# A nanobody interface with the UPF0102 protein PTD2_07269

The target was PTD2_07269, a UPF0102 protein from Alteromonadales. Its site comprised several strands, neighbouring loops, part of a helix and the C-terminal tail of the chain shown, which may be one domain of the protein. All structures and binding outcomes here were computed, not measured.

Target sequence: MNWFSTVFQNSRDKGQYYEQLAQKYLISQGLTPVTCNFWCKLGEIDLIMQDKKTWVFIEVKYRKSQRYGGANVAFTTQKQQRLRRAIEHYIQLNQLQNSPLRVDFIAINGQNPYQFNWFKNVL

Starting nanobody (VHH) sequence: DVQLVESGGGVVQPGGSLRLSCVASGYDFGDLIFGWYRQAPGKEREKVAHIGILGRTYYADSAKGRFTISRDESKNTVYLQMNSLRPEDTAAYYCRADDLESAKSYWGQGTLVTVSS

Structure prediction before any mutation:
């Protein structure tokens, strides 16, 4: 069962794998899937799910990955602001202006077993 | 590593107000999530409030309408404004910081709040 380790061609393929792992974990925790990997001009949303009637926008991180530009605080903040703008765009497109929503973060550590750290309402 | 130092606790009468401060030292204040927790004698530690990286706030039901969490980037400080204090708010109050990048959490040593006549 090593085709993921032998098939990955770039960092985007690896990111999609970990997004699917996170989605599976979050389903087991009671969330309902809506969409993976929403992309727009302003940014990208890794996962969109629901917790009852609340729309949950989720950032996924695998901690073995290096952050581009090192671990600079300004770069991390800029990514969070781009995520917020992508979420605002999604809300407009889907007419969710009055729906309850939150932004969560989930970190994945290790391998066999993977360890998940789920942080709710992080923005 | 992040170090957290709480202050502002004390003794206050019911209906009174206190402002707790939590000074964070280290790097990356702007990338941290901060929260206030409390623990009354003989009880489990419970979340009171937290504030996200871009300032969105969350409050436990026991705190809504009376407590306000805020963050001041220029002073590396997180505040808990506590109004309309009640005897059941008596507890040690702890500041917590969560670093999403490392998935590590950091705790201060606590500041004592006593609400009594």
């Amino acid at each position: 069962m090593n085709w993921f380790s032998t098939v990955f061609q770039n960092s985007r393929d690896k990111g999609q794998y970990y997004e699917q792992l996170a989605q599976k974990y979050l389903i087991s925790q009671g969330l309902t899937p809506v969409t993976c990997n929403f992309w727009c001009k302003l940014g990208e949303i890794d996962l969109i799910m629901q917790d009852k009637k609340t729309w949950v926008f989720i950032e996924v991180k695998y901690r073995k990955s290096q952050r581009y530009g090192g671990a600079n605080v300004a770069f991390t903040t800029q990514k969070q602001q781009r995520l917020r703008r992508a979420i605002e765009h999604y809300i407009q497109l889907n007419q969710l202006q009055n729906s309850p929503l939150r932004v969560d973060f989930i970190a994945i550590n290790g391998q066999n077993p993977y360890q998940f750290n789920w942080f709710k309402n992080v923005l | 590593d992040v170090q957290l130092v709480e202050s502002g606790g004390g003794v206050v009468q019911p209906g009174g107000s206190l402002r707790l401060s939590c000074v964070a030292s280290g790097y990356d204040f702007g990338d941290l999530i901060f929260g206030w927790y409390r623990q009354a004698p003989g009880k489990e530690r419970e979340k009171v409030a937290h504030i996200g990286i871009l300032g969105r706030t969350y409050y436990a039901d026991s705190a809504k309408g009376r407590f306000t969490i805020s963050r001041d980037e220029s002073k590396n400080t997180v505040y808990l404004q506590m109004n309309s204090l009640r005897p059941e708010d008596t507890a040690a109050y702890y500041c917590r910081a969560d670093d999403l990048e490392s998935a590590k959490s950091y705790w201060g040593q606590g500041t004592l709040v006593t609400v009594s006549s």

Residues were numbered sequentially along each chain, not by an antibody scheme. At the start, the binder's CDR2 loop ran along the target's tail, N121 to L123, with CDR1 touching V122, while CDR3 lay against target F105 and F119. Each mutant was made from, and compared with, the working design, the best binder up to that point.

## CDR2 and the target's tail

For G52→T/L100→M, the short version was no predicted change in binding. In CDR2, threonine packed against target V122 and L123, which glycine had only grazed, and binder Y58 gained a hydrogen bond to the L123 backbone. However, binder I53 and L54 lost backbone bonds to the tail, and in CDR3 methionine lost leucine's contact with V122. Gains and losses may have cancelled, and neither mutation was kept.

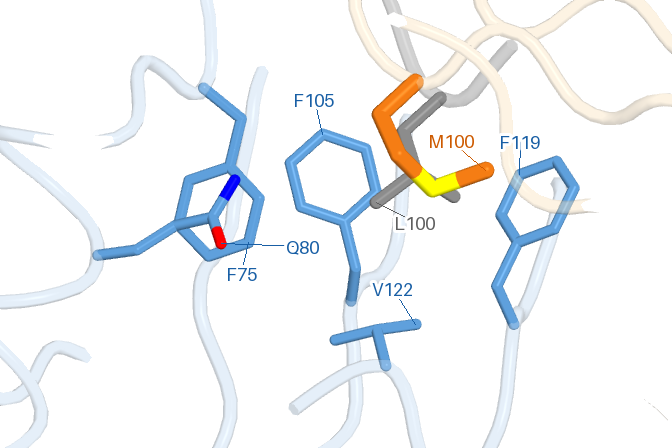
L100→M near target F75, F105, F119 and V122, with the old side chain gray, the new one orange and target residues blue. Throughout, dashed lines are the polar contacts of just the one model drawn; the text counts only contacts that most of the models share.

With G52→T/I53→L installed, the binder was predicted to be superior. T52 again packed against target V122 and L123, and binder Y58 again bonded to the L123 backbone. L53 only brushed target Q80 and V122, and binder positions 53 to 56 lost their backbone bonds to the tail. Filling the space beside glycine may have outweighed those losses, though neither mutation was isolated. This became the working design.

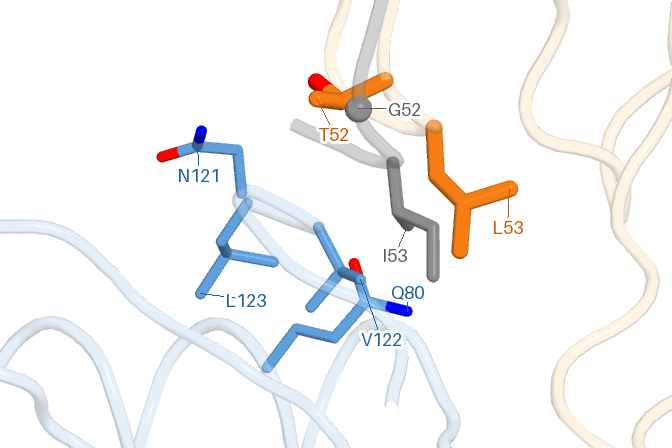
G52→T/I53→L beside target Q80, N121, V122 and L123.

In the presence of Y58→S, predicted binding appeared enhanced. Tyrosine had rested on target N121 and bonded to the L123 backbone, whereas serine hydrogen-bonded to N121 itself. Binder H50 now packed on N121, T52 bonded to the L123 backbone, and L53 formed a backbone bond with V122. The small polar side chain probably let CDR2 settle closer to the tail, and it was carried forward.

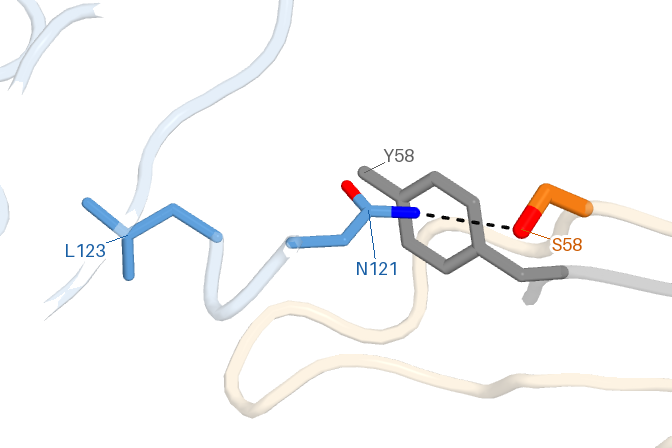
Y58→S beside target N121 and L123.

## The three loops across the site

The modelled interface after G30→S/I33→V/E101→A was plausibly as stable as before. In CDR1, position 30 made no lasting contact either way, and valine kept isoleucine's packing on target V122. In CDR3, alanine gave up glutamate's salt bridge to target K61 and its backbone bond to R63. That salt bridge therefore seemed dispensable, unless the other mutations compensated. The working design stayed unchanged.

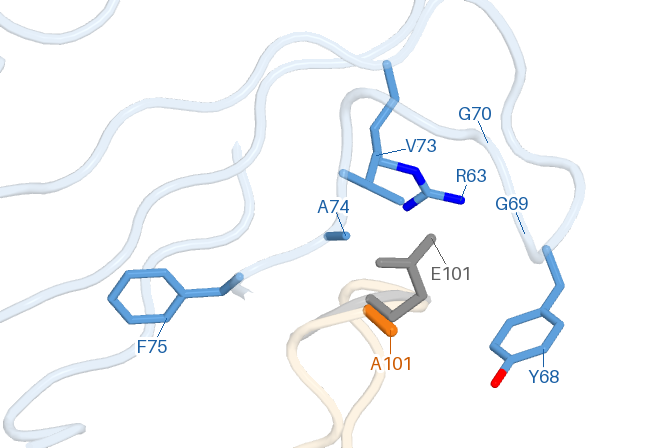
E101→A near target R63, Y68, V73, A74 and F75.

The consequence of L100→M/K104→R, both in CDR3, was weaker predicted binding. L100 had sat among target F75, F105, F119 and V122, and methionine lost the F75 contact. Position 104 only skimmed F119 with either side chain. Branched leucine may have filled this aromatic patch better than flexible methionine, and the mutant was dropped.

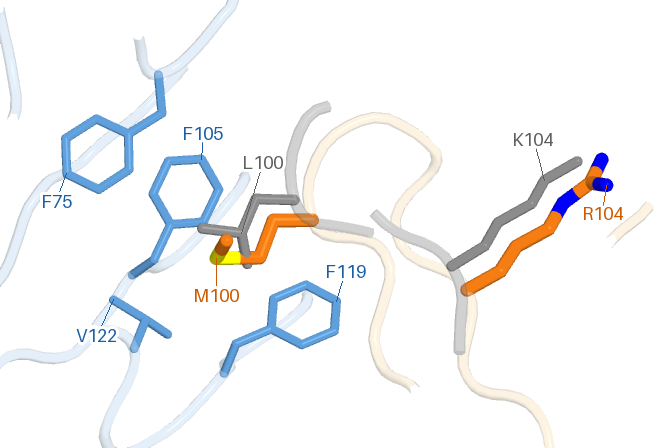
L100→M/K104→R with target F75, F105, F119 and V122.

The binder bearing H50→Q/L100→W was predicted to engage the target far less tightly than the working design, and it was discarded. No reliable complex emerged, so new contacts could not be read. At the base of CDR2, H50 had packed on target N121 and bonded to its backbone. Glutamine may have failed to replace it, or tryptophan may have been too bulky for leucine's place.

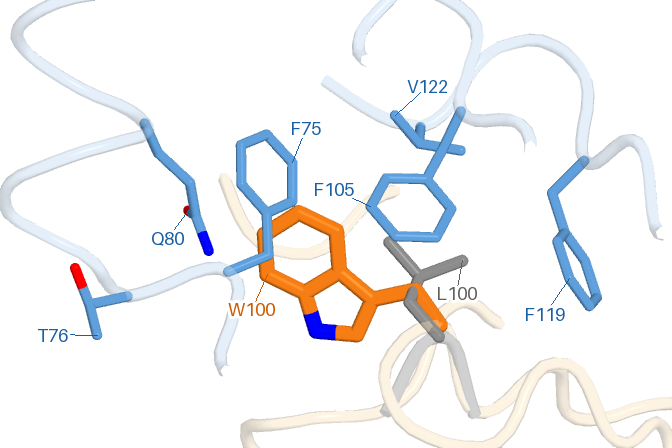
L100→W, laid onto the earlier design's pose, among target F75, F105, F119 and V122.

For I33→L/L53→N, the likely result was worse predicted binding. L33 still packed on target V122, but N53 merely grazed Q80, losing leucine's backbone bond to V122 and its packing on L123. Binder T52 lost its bond to L123, L54 left R84 and L123, and binder R56 came near the like-charged target R84. A polar residue beside the hydrophobic tail may have displaced CDR2. Neither mutation was retained.

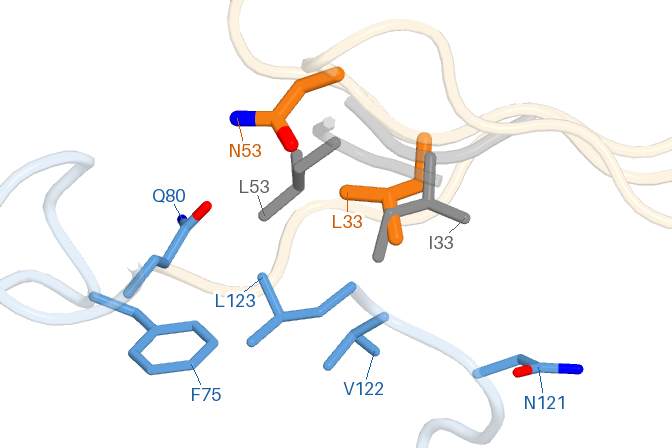
I33→L/L53→N near target Q80, N121, V122 and L123.

With T52→A/R56→L/L100→P installed, the binder was computed to be far inferior, with no dependable placement on the target. T52 and R56 had each packed on target L123 and bonded to its backbone, and R56 had also bonded to N121. Alanine and leucine cannot form side-chain hydrogen bonds, and proline could have bent CDR3 away from the aromatic patch. Any of these might explain the result, and the mutant was set aside.

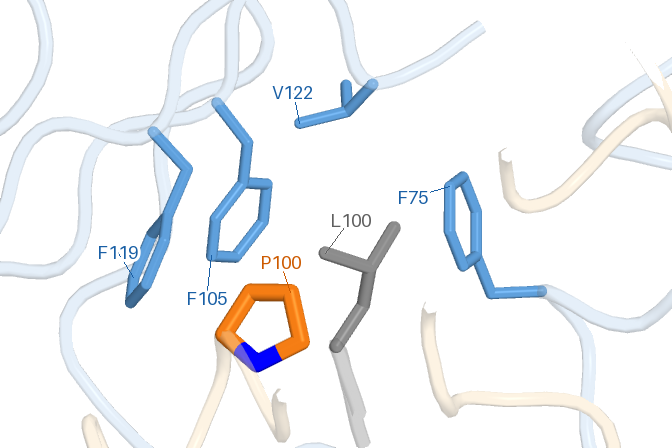
L100→P with target F75, F105, F119 and V122.

In the presence of I33→T/L53→I, predicted binding appeared greatly diminished, and the complex was too uncertain to interpret. I33 had packed on target V122, while L53 had bonded to its backbone and packed on L123. Isoleucine at 53 had been workable in the starting design, so suspicion fell on polar threonine beside V122, although isoleucine might also have fitted poorly next to T52. Both were dropped.

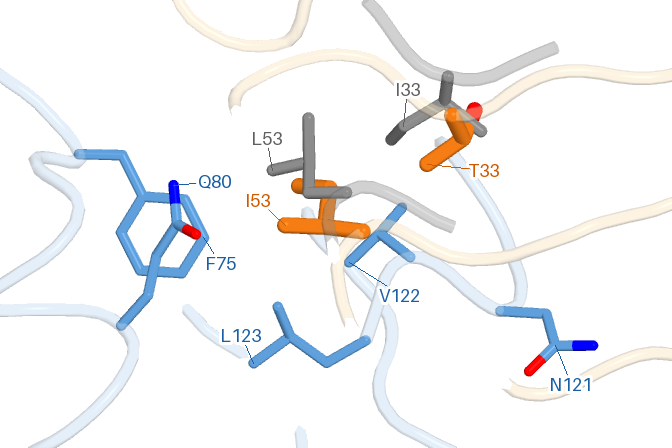
I33→T/L53→I near target Q80, N121, V122 and L123.

## CDR3 and the aromatic patch

The modelled interface after D98→K was much less stable, with no credible bound arrangement. Aspartate had packed against target F119 without forming a salt bridge. Lysine is longer and oppositely charged, so it may have crowded F119, been repelled by nearby target K120, or altered the shape of CDR3. D98 was retained.

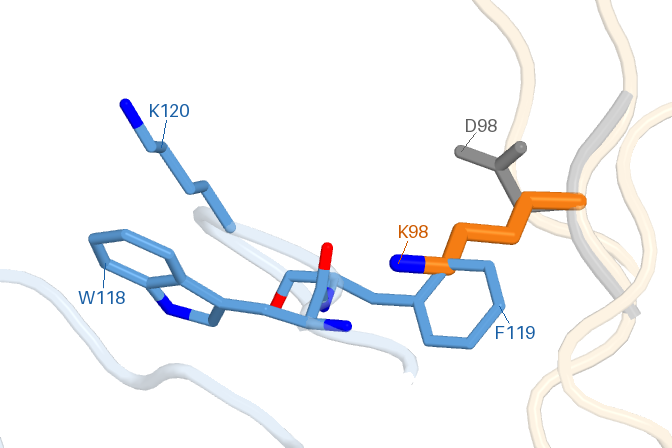
D98→K, laid onto the earlier design's pose, beside target W118, F119 and K120.

The consequence of D99→N/S102→Y was improved predicted binding. Position 99 only grazed target F119 before and after, and tyrosine lightly touched R63 where serine had made no steady contact. Such faint contacts did not explain the gain, which might have reflected the lost negative charge or a better-supported loop. The pair entered the working design.

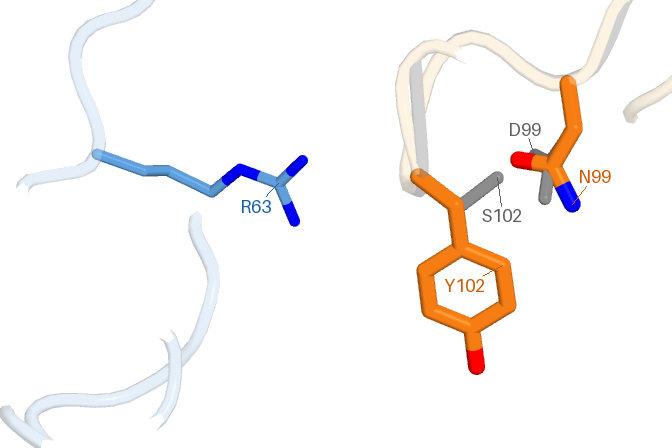
D99→N/S102→Y near target R63.

The binder bearing L100→M alone was predicted to engage the target far less tightly than the working design. Methionine touched the same target residues as leucine, F75, F105, F119 and V122, so the contacts did not account for the loss. Its flexibility may have carried a cost that was masked when it accompanied G52→T, or that depended on the surrounding sequence. Leucine stayed.

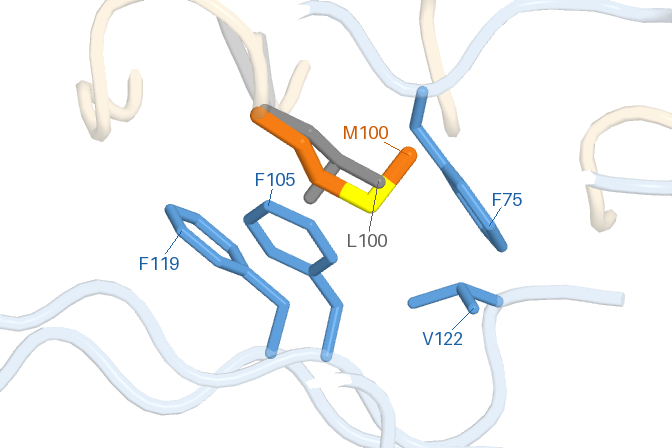
L100→M among target F75, F105, F119 and V122.

## Both sides of the interface

For T52→M/E101→L/K104→V, the prediction was far worse binding, without a trustworthy complex. T52 had fitted against target N121, V122 and L123, E101 had made a backbone bond to R63, and K104 had scarcely reached F119. Methionine may have overfilled the space at the tail, or the new hydrophobic residues may have disturbed CDR3. None was kept.

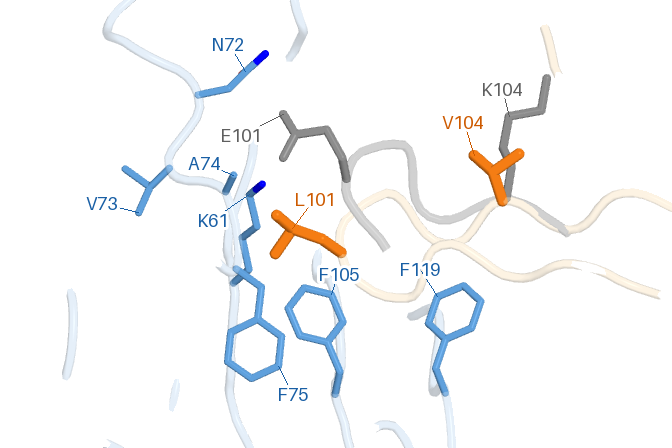
E101→L/K104→V, laid onto the earlier design's pose, near target K61, N72, F75 and F119.

With E101→Y/Y102→S installed, the binder was again computed to be far inferior, and its position could not be established. Both original residues had contacted target R63, E101 through a backbone bond and Y102 only lightly. Earlier designs had accommodated serine at 102 and alanine at 101, which suggested that the bulky ring at 101 was the larger problem. The mutant was dropped.

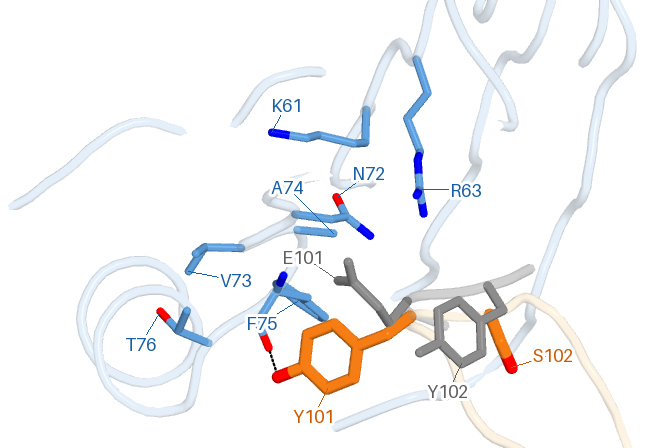
E101→Y/Y102→S near target K61, R63, N72 and F75.

In the presence of T52→Y/R56→S, predicted binding appeared sharply diminished, and no convincing complex formed. Tyrosine was probably too large for threonine's place against the tail. Serine was probably too short to reproduce arginine's packing on target L123 and its bonds to N121 and the L123 backbone. The two effects could not be separated, and neither mutation was kept.

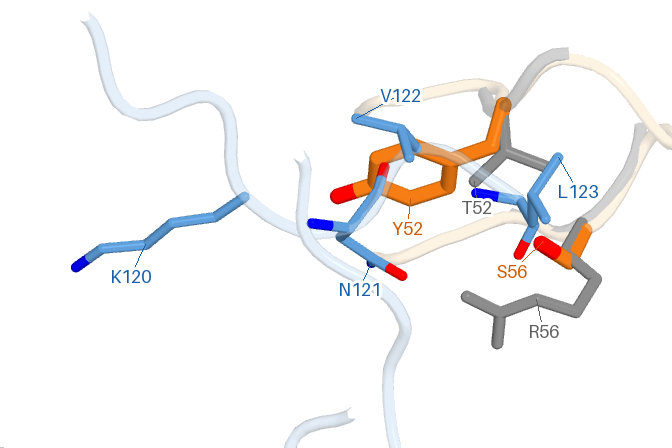
T52→Y/R56→S, laid onto the earlier design's pose, beside target K120, N121, V122 and L123.

The modelled interface after L100→N/K104→H was far less stable and could not be resolved with confidence. K104 had barely reached target F119, whereas L100 had been central to the aromatic patch. Placing a polar amide among phenylalanines was thus the likelier cause. The working design stood.

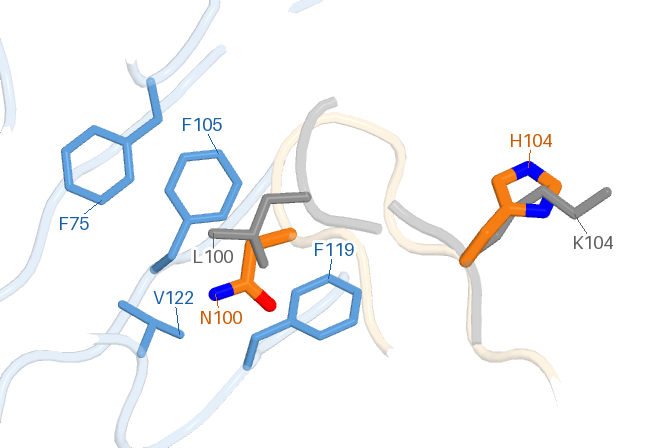
L100→N/K104→H, laid onto the earlier design's pose, with target F75, F105, F119 and V122.

The consequence of D28→S/L54→I/K104→R was better predicted binding. Position 28 in CDR1 stayed clear of the target, I54 packed on target R84 and L123 as leucine had, and R104 still only skimmed F119. The unchanged contacts offered no explanation, though isoleucine may have stiffened CDR2. All three were carried forward, and the result suggested that R104 had not driven the earlier loss with M100.

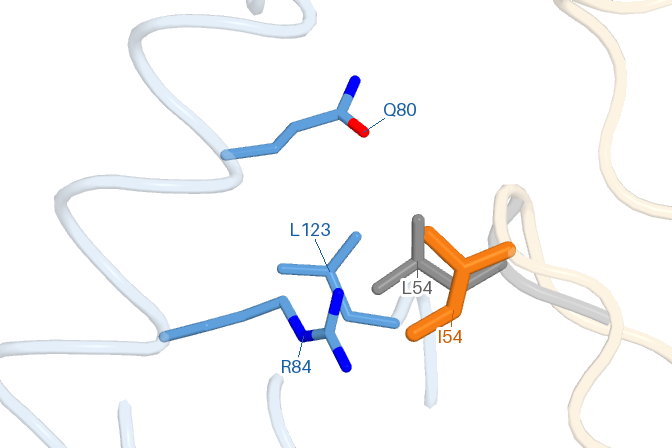
L54→I beside target Q80, R84 and L123.

The binder bearing L100→D/S105→R was predicted to engage the target far less tightly than the working design, with no reliable bound structure. Binder S105 had only brushed target F119. Aspartate at 100 would have put a charge into the hydrophobic patch, where shedding water is costly, and was the more probable cause. The mutant was discarded.

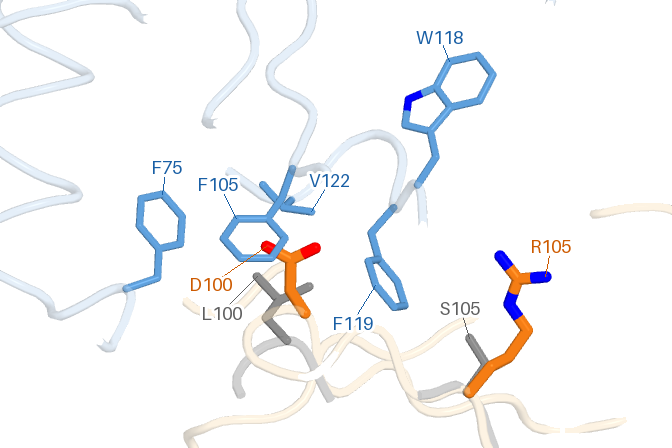
L100→D/S105→R, laid onto the earlier design's pose, with target F75, F105, F119 and V122.

## The interface as a whole

The best design carried D28→S/G52→T/I53→L/L54→I/Y58→S/D99→N/S102→Y/K104→R. It was predicted to bind far better than the starting nanobody, through a confidently modelled interface.

Final sequence: DVQLVESGGGVVQPGGSLRLSCVASGYSFGDLIFGWYRQAPGKEREKVAHITLIGRTSYADSAKGRFTISRDESKNTVYLQMNSLRPEDTAAYYCRADNLEYARSYWGQGTLVTVSS

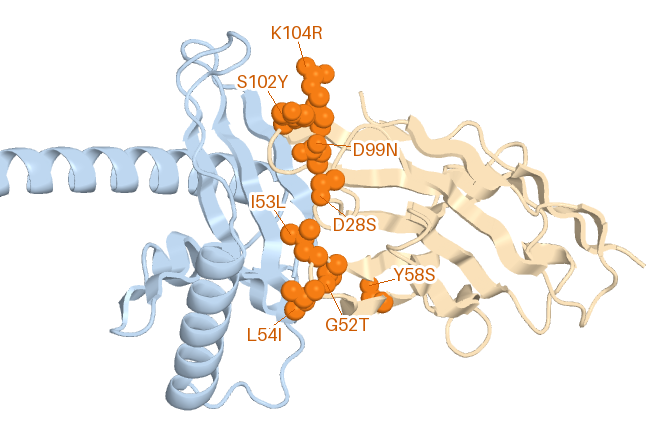
The final complex, with the target pale blue, the binder pale orange and side chains that differ from the start as orange spheres.

At the target's tail, the predictions favored a closely fitted CDR2. Binder T52 supplied compact packing, L53 a backbone bond to V122, and L53 and I54 hydrophobic cover for L123. H50, R56 and a small polar S58 provided hydrogen bonds to N121 and L123, while a branched hydrophobic residue at 33 covered V122.

At the patch formed by target F75, F105, F119 and V122, they favored leucine at binder position 100, with D98 and A103 against F119. Nearby, binder E101 bonded through its backbone to target R63 and N72, and a salt bridge there did not appear necessary.

The clearest changes to avoid were lysine at 98 and methionine at 100, each predicted to weaken binding greatly on its own. Evidence from combined mutations also argued against bulky, polar, charged or proline residues at 100, large residues at 52, bulky hydrophobic ones at 101, polar ones at 33 or 53, and the loss of H50 or R56.